Biochemist: An arginine in one of the target's loops offers a positive charge beside strands bearing methionine, proline and leucine. That is our site on an ASPIC/UnbV domain-containing protein from an Acidobacteriota bacterium, and the binder is a nanobody.

The target sequence: MNGPAYLLRNDGGNADHWMEIKTVGRESNRDGIGARVEVRTGAERQIDEVRSGGSYLSQNDLRLHFGLGSHVMVDEVTLRWPSGRVDRLRKVPANRLIIVEEGKGLVRAQP

The starting nanobody: QVQLQESGGGLEQAGDSLRLSCAASGLTISNYDMGWFRQAPGKEREFVAYINSNGRYAYYTNSVKGRFTISRDNAKNTVYLQMNSLKPEDTAVYYCARYNLVADIESEENVDYWGQGTQVTVSS

Predicted structure:
């Protein structure tokens, strides 16, 4: 599966690092559908958008997945919400689900 | 009594090695990410090293990469910092830290427990 132009995906490589991001809207819709999320690792940037998933939908289906290759740390996560708000996280360790709430930033992390 | 207790600090010469230990009592570290910070005289406390809860992944400030190694033994409730090729610039009080929420590991904001600190002095 090919992602956005800046995304390199390794969906079969269990040695590669990863991050999953779940959005929780406040001013925006509760699931954060339409939020654009940019993940920066070194010189690489990856962007994805929270979308409702066609014919079926769950919280797990709304999570964004980023392959991080050899990076154990995300240098910056930028969330651009449908409301227009921008939230930023810095130096977030890889290999976990993070839950980000509009206006509050990181509210939970699950390895 | 809840505490993180560092040990192993001392006076060393440049080029020497030293191993710090951080033993936790009254709290568990096995499900928490851990780190080391340091504070040189007259300076703010700064991040040194981070290790995730199962010990597989570590991250270091640039000035110590390749010289320092963080590790942990969850069965002993202990975190270590192996410091090789010591430099006078490494002179500081070293603090063990437990993160409560892991965002911005270089910031003290997400640390919920600090050790008392152990002095490392490196002479030329």
């Amino acid at each position: 599966m090919n992602g956005p132009a800046y995304l390199l995906r390794n969906d079969g490589g269990n040695a590669d690092h990863w991050m999953e991001i779940k959005t929780v809207g406040r001013e925006s819709n509760r699931d954060g559908i339409g939020a654009r999320v940019e993940v920066r690792t070194g010189a690489e940037r990856q962007i994805d958008e929270v979308r409702s998933g066609g014919s079926y939908l769950s919280q797990n289906d709304l999570r964004l997945h980023f392959g991080l290759g050899s990076h154990v740390m995300v240098d910056e996560v930028t969330l651009r919400w449908p409301s227009g708000r921008v939230d930023r996280l810095r130096k977030v360790p890889a290999n976990r689900l993070i839950i980000v709430e509009e206006g509050k930033g990181l509210v939970r992390a699950q390895p | 009594q809840v505490q993180l207790q560092e040990s192993g600090g001392g006076l060393e010469q440049a080029g020497d090695s030293l191993r710090l230990s951080c033993a936790a009592s009254g709290l568990t570290i096995s499900n928490y990410d851990m780190g080391w910070f340091r504070q040189a005289p007259g300076k703010e406390r700064e991040f040194v090293a981070y290790i995730n809860s199962n010990g597989r992944y570590a991250y270091y400030t640039n000035s110590v990469k390749g010289r320092f190694t963080i590790s942990r033994d969850n069965a002993k409730n202990t975190v270590y910092l192996q410091m090789n090729s010591l430099k006078p610039e490494d002179t500081a009080v070293y603090y063990c830290a437990r993160y409560n929420l892991v965002a911005d590991i270089e910031s003290e904001e997400n640390v919920d427990y600090w050790g008392q600190g152990t002095q490392v002095t490196v002479s030329s």

Numbering sequentially along each chain, how do they meet?

Structural biologist: All structures and binding effects here are computed predictions, not laboratory measurements. The arginine, target R96, forms a salt bridge with D33 in the binder's CDR1. CDR2 lays tyrosines against target H17, V72, M73 and P93, while CDR3 covers the strands around target K91 and L106. Each design modifies the parent sequence, meaning the best one so far.

Biochemist: What does A103V do in CDR3?

Structural biologist: It scores below the parent sequence. The alanine rests on target L106, but with valine the complex cannot be placed reliably. A branched side chain may fit poorly among these particular neighbors.

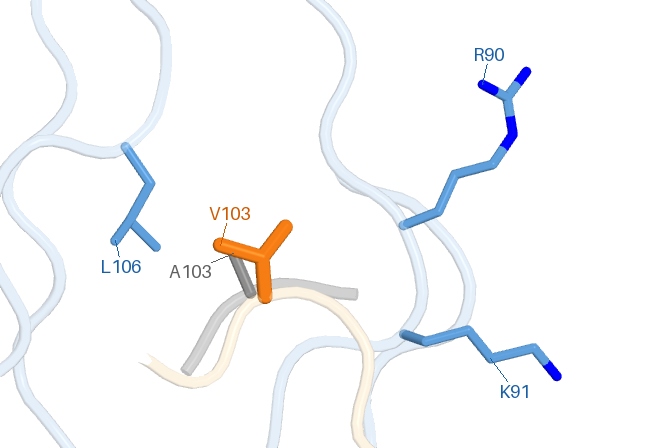
A103V near target R90, K91 and L106, with the old side chain gray, the new one orange and target residues blue. Here and below, any dashes link polar atoms that lie close in one sampled model; the text goes by what most predictions agree on, which may be fewer bonds.

Biochemist: And I105T, further along that loop?

Structural biologist: The predicted effect is negative. Isoleucine lies against target M73 and P93, both nonpolar. Threonine leaves the binding geometry uncertain, plausibly because it is shorter and brings a hydroxyl to a greasy patch.

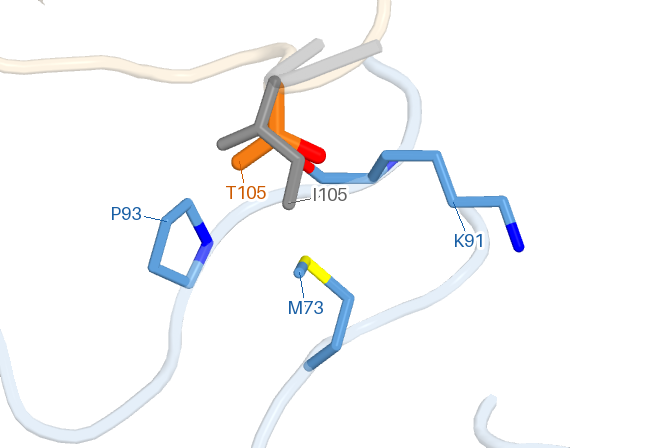
I105T beside target M73, K91 and P93.

Biochemist: What about V102I with A103G?

Structural biologist: The pair is expected to hurt. Binder V102 touches target P93 and A103 touches target L106, but the variant has no dependable placement. Extra bulk at one position or extra flexibility at the next could be responsible.

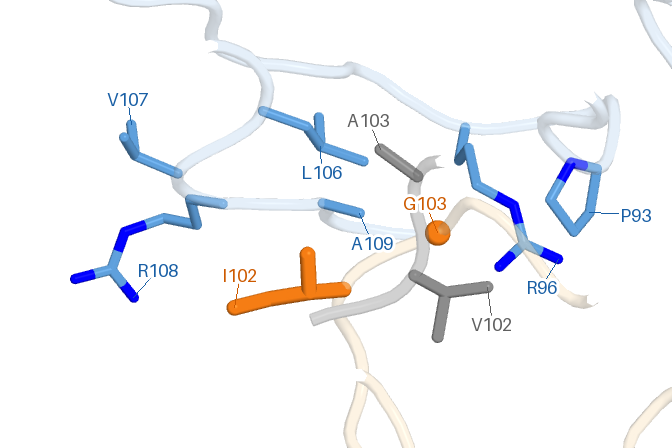
V102I and A103G near target P93, R96 and L106.

Biochemist: How does Y50W fare in CDR2?

Structural biologist: It scores above the parent sequence and is carried forward. Tyrosine contacts target P93 and hydrogen-bonds to R96. Tryptophan gives up that bond but spans target M73 and P93 as the binder shifts. The broader nonpolar contact probably outweighs the loss.

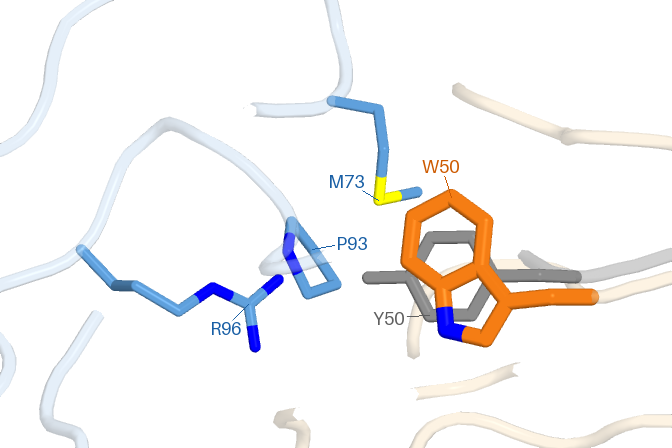
Y50W with target M73, P93 and R96.

Biochemist: Back in CDR3, what about L101G?

Structural biologist: It is expected to hurt. Leucine lies on target L106 and R108, whereas glycine only grazes A109. The binder moves, its A103 leaves target L106, and its D104 loses backbone hydrogen bonds to target R90 and K91. The leucine may help hold the whole loop in position.

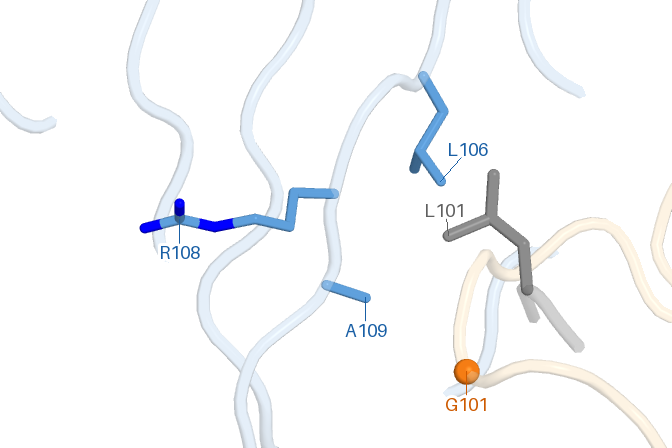
L101G near target L106, R108 and A109.

Biochemist: And W50M?

Structural biologist: That scores far below the parent sequence. Tryptophan covers target M73 and P93, while methionine yields no trustworthy arrangement. Hydrophobicity alone seems insufficient here, and a flat aromatic ring probably suits the proline better than a flexible chain.

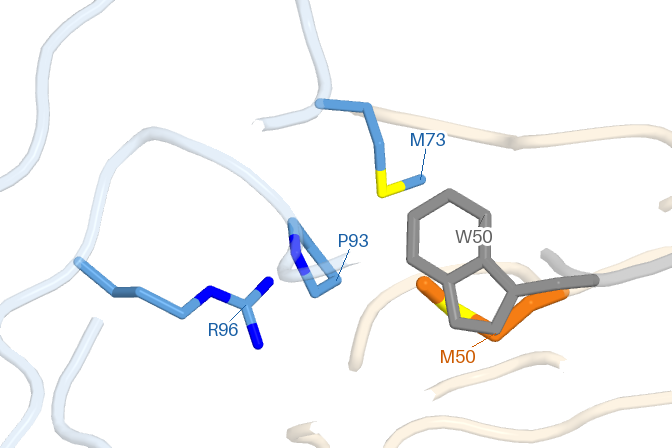
W50M beside target M73, P93 and R96.

Biochemist: What happens with Y57W, also in CDR2?

Structural biologist: The predicted effect is positive, so W57 joins W50 in the parent sequence. Both old and new rings sit against target H17 and V72. The larger one may cover them more fully, though the unchanged partners don't establish a reason.

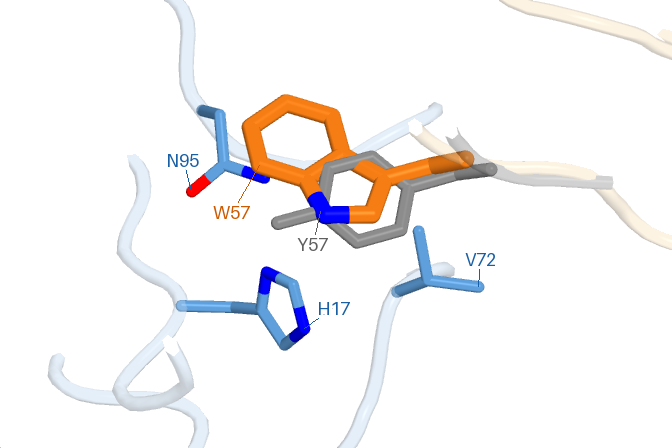
Y57W with target H17, V72 and N95.

Biochemist: How about D33N in CDR1?

Structural biologist: It is expected to hurt badly. Aspartate pairs with target R96, and with asparagine the model cannot settle on a complex. Since the two side chains are nearly the same shape, the missing negative charge is the likely cause.

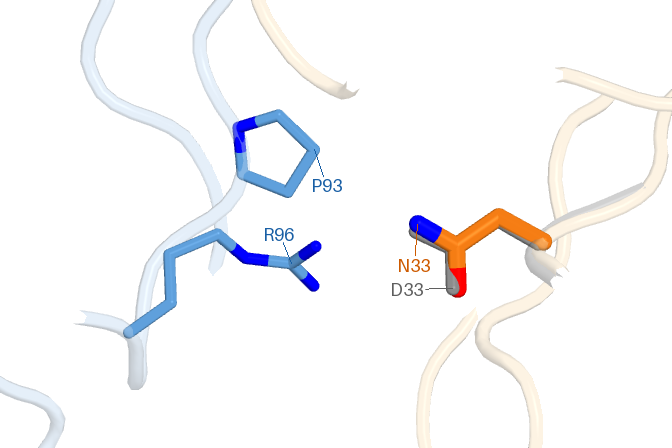
D33N, overlaid on the earlier design's pose, near target P93 and R96.

Biochemist: And V102M together with E106Q in CDR3?

Structural biologist: This design scores far below the parent sequence. Binder V102 contacts target P93 and R96, and binder E106 leans on target K91. The variant's placement is unreliable. Lengthening one side chain could crowd the interface, and neutralizing the other could remove attraction to the lysine, but the effects can't be separated.

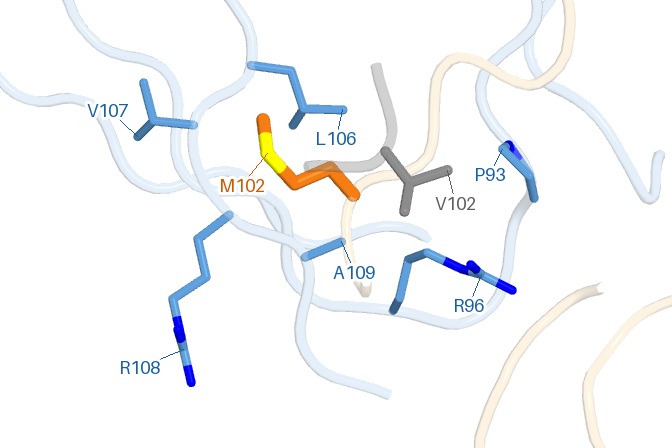
V102M near target P93, R96 and L106.

Biochemist: What does D33G do?

Structural biologist: The predicted effect is strongly negative, with no well-defined complex. Glycine leaves nothing to pair with target R96, which again points to the salt bridge.

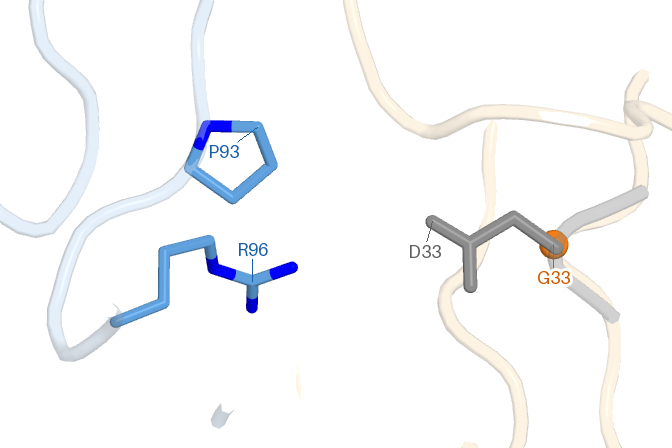
D33G beside target P93 and R96.

Biochemist: What about R56Q in CDR2 with D104Y in CDR3?

Structural biologist: Together they are expected to hurt a great deal. Binder R56 hydrogen-bonds to target N14, and the D104 backbone bonds to the backbone of target R90 and K91. How the variant sits is unclear. Tyrosine could in principle keep those backbone bonds, so its bulk or the loss of the arginine may be at fault.

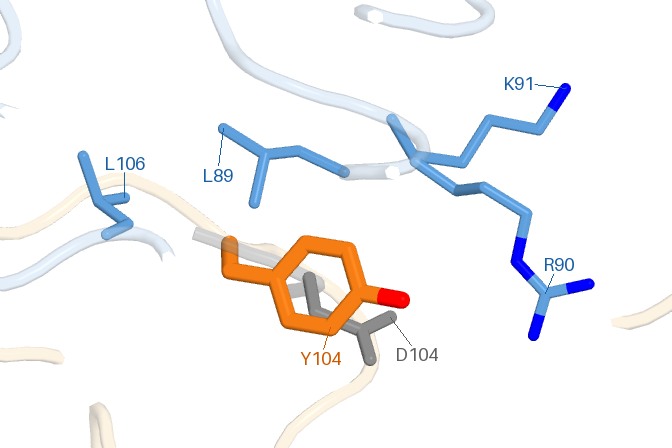
D104Y near target L89, R90 and K91.

Biochemist: And V102A with D104Q?

Structural biologist: The design scores above the parent sequence, and both mutations stay. The binder shifts, taking position 102 from target P93 and R96 over to L106 and R108, while binder A103 loses its close contact with target L106. Replacing aspartate's backbone pairing, Q104 lies along target L89 and R90 and hydrogen-bonds to the R90 backbone. A smaller residue and a longer polar one may let the loop seat better, though neither earns the credit alone.

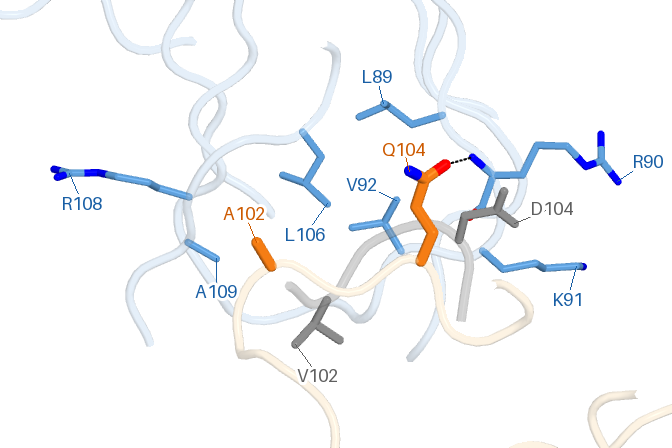
D104Q and V102A with target L89, R90, L106 and R108.

Biochemist: How do A102W and I105Y fare together?

Structural biologist: They score far below the parent sequence. Binder A102 nestles against target L106 and R108, while I105 contacts target M73, K91 and P93 and pairs backbones with K91. With both rings present, no convincing complex emerges. Either could be too large for its space.

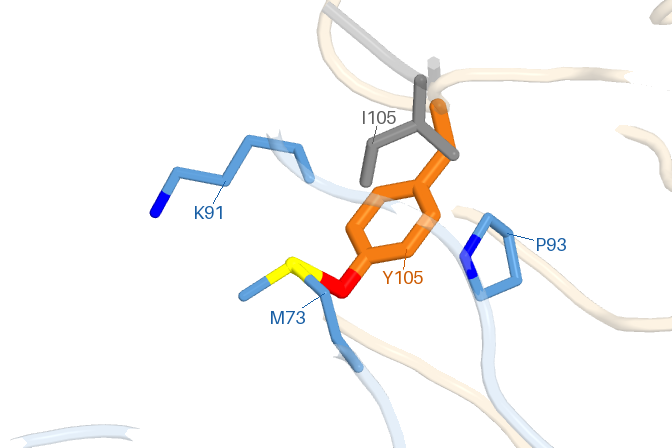
I105Y beside target M73, K91 and P93.

Biochemist: And L101F?

Structural biologist: The predicted effect is negative. Leucine now rests on target A109, and so does phenylalanine. The ring finds no new partner, and the contacts don't explain the decline.

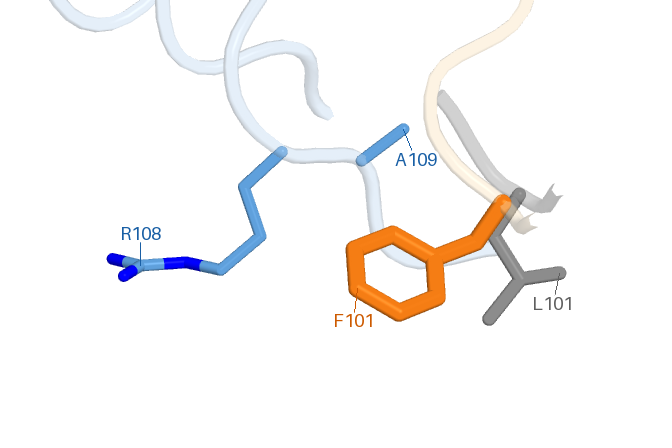
L101F near target R108 and A109.

Biochemist: What about D33P?

Structural biologist: It scores far below the parent sequence and leaves the binder's position in doubt. Like asparagine and glycine, proline cannot form the salt bridge to target R96, and it may also distort CDR1.

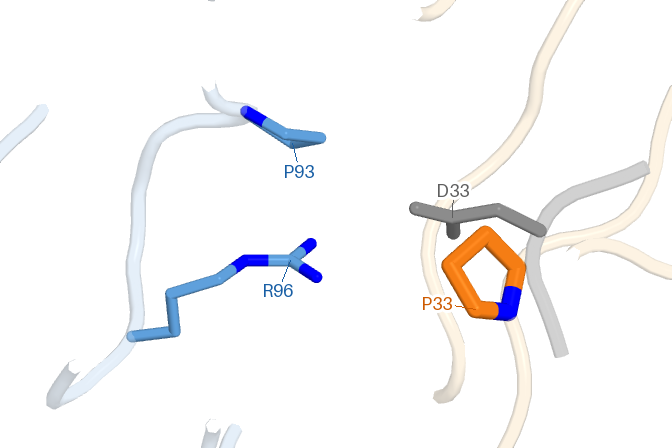
D33P with target P93 and R96.

Biochemist: What happens when W50Y is combined with A103V?

Structural biologist: The combination is expected to help and becomes the parent sequence. Binder Y50 keeps the contact with target P93 but drops M73, which binder W57 picks up as it leaves target H17. Where A103 only brushes the target, V103 sits against its P93. Binder Y59 loses a hydrogen bond to target K91, and Q104 no longer lies along the R90 side chain.

Valine scores below alanine in the starting design, and tyrosine below tryptophan, so context evidently matters. The reseated CDR3 may now suit valine, but neither mutation is isolated here.

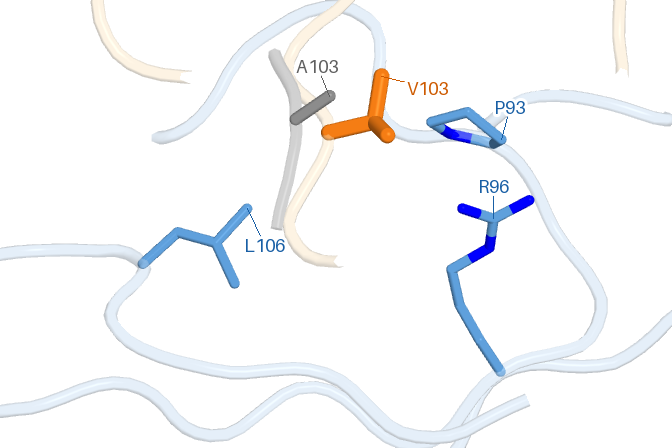
A103V near target P93, R96 and L106.

Biochemist: And I105N?

Structural biologist: The predicted effect is strongly negative. Isoleucine bridges target M73, K91 and P93 and shares a backbone hydrogen bond with K91. Asparagine gives no reliable binding geometry. As with threonine, a polar group seems ill suited to this patch.

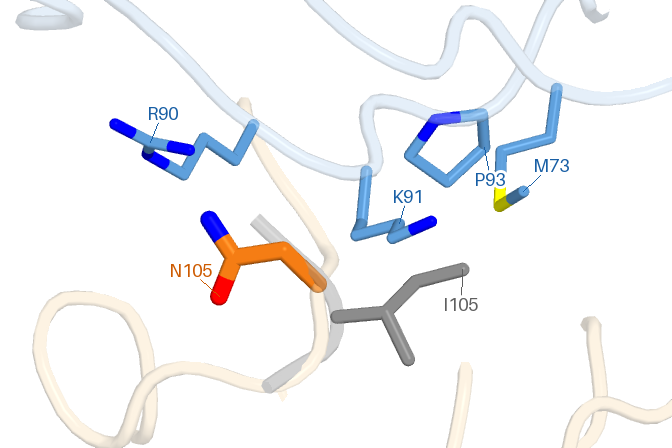
I105N, overlaid on the earlier design's pose, near target M73, K91 and P93.

Biochemist: How about Y59S in CDR2 with V103L?

Structural biologist: That design scores far below the parent sequence. Tyrosine covers target M73 and K91, whereas serine hardly reaches M73. The binder shifts, and position 103 moves from target P93 to L106, R108 and A109. Binder A102 gains a backbone hydrogen bond to target R96 but leaves L106, while Y50 loses target P93 and W57 loses target M73. Stripping the central patch probably costs more than the new contacts return, whichever mutation drives it.

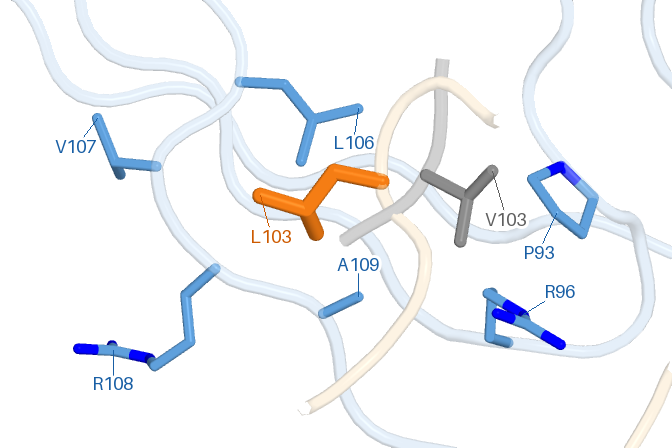
V103L with target P93, L106, R108 and A109.

Biochemist: And A102I?

Structural biologist: It is expected to hurt. Isoleucine keeps alanine's contacts with target L106 and R108 and adds V107, so lost contacts are not the explanation. Its bulk may strain the loop, consistent with the other designs that enlarge this position.

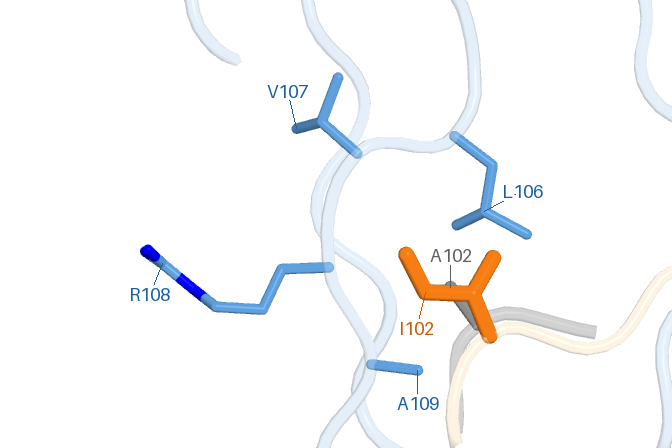
A102I beside target L106, V107 and R108.

Biochemist: Which design comes out best overall?

Structural biologist: The one carrying Y57W, V102A, A103V and D104Q, with position 50 back to tyrosine. It scores far above the start, and its predicted interface is confident.

Its sequence: QVQLQESGGGLEQAGDSLRLSCAASGLTISNYDMGWFRQAPGKEREFVAYINSNGRWAYYTNSVKGRFTISRDNAKNTVYLQMNSLKPEDTAVYYCARYNLAVQIESEENVDYWGQGTQVTVSS

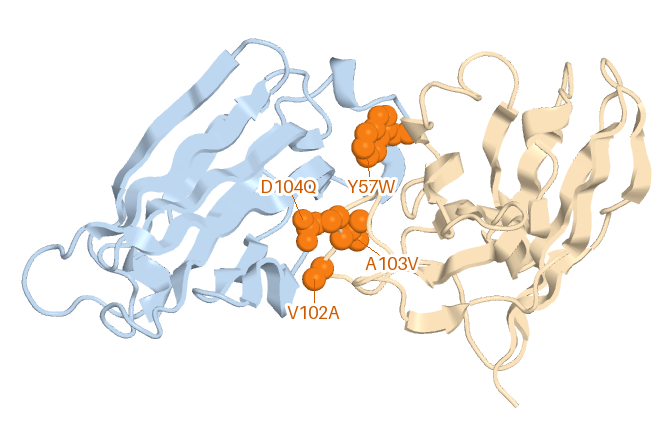
The final complex, with the target pale blue, the binder pale orange and side chains that differ from the start as orange spheres.

Biochemist: So what does this target want from a binder?

Structural biologist: The predictions favor aspartate at binder position 33, facing target R96, and nonpolar cover over target V72, M73 and P93. That cover comes from the binder's aromatic Y50, W57 and Y59 and its branched V103 and I105. Along the neighboring strand, they favor binder Q104 and I105 hydrogen-bonding to the backbone of target R90 and K91, with binder E106 beside the lysine. They also prefer a small residue at binder 102, against target L106 and R108, and leucine at 101, whose backbone bonds to target R96 in the best design.

They argue against removing the charge at binder 33, a polar side chain at 105, methionine at 50, glycine or phenylalanine at 101, and bulk at 102. The preferences at 50 and 103 appear to depend on the rest of the binder, so those positions are best judged together with their neighbors.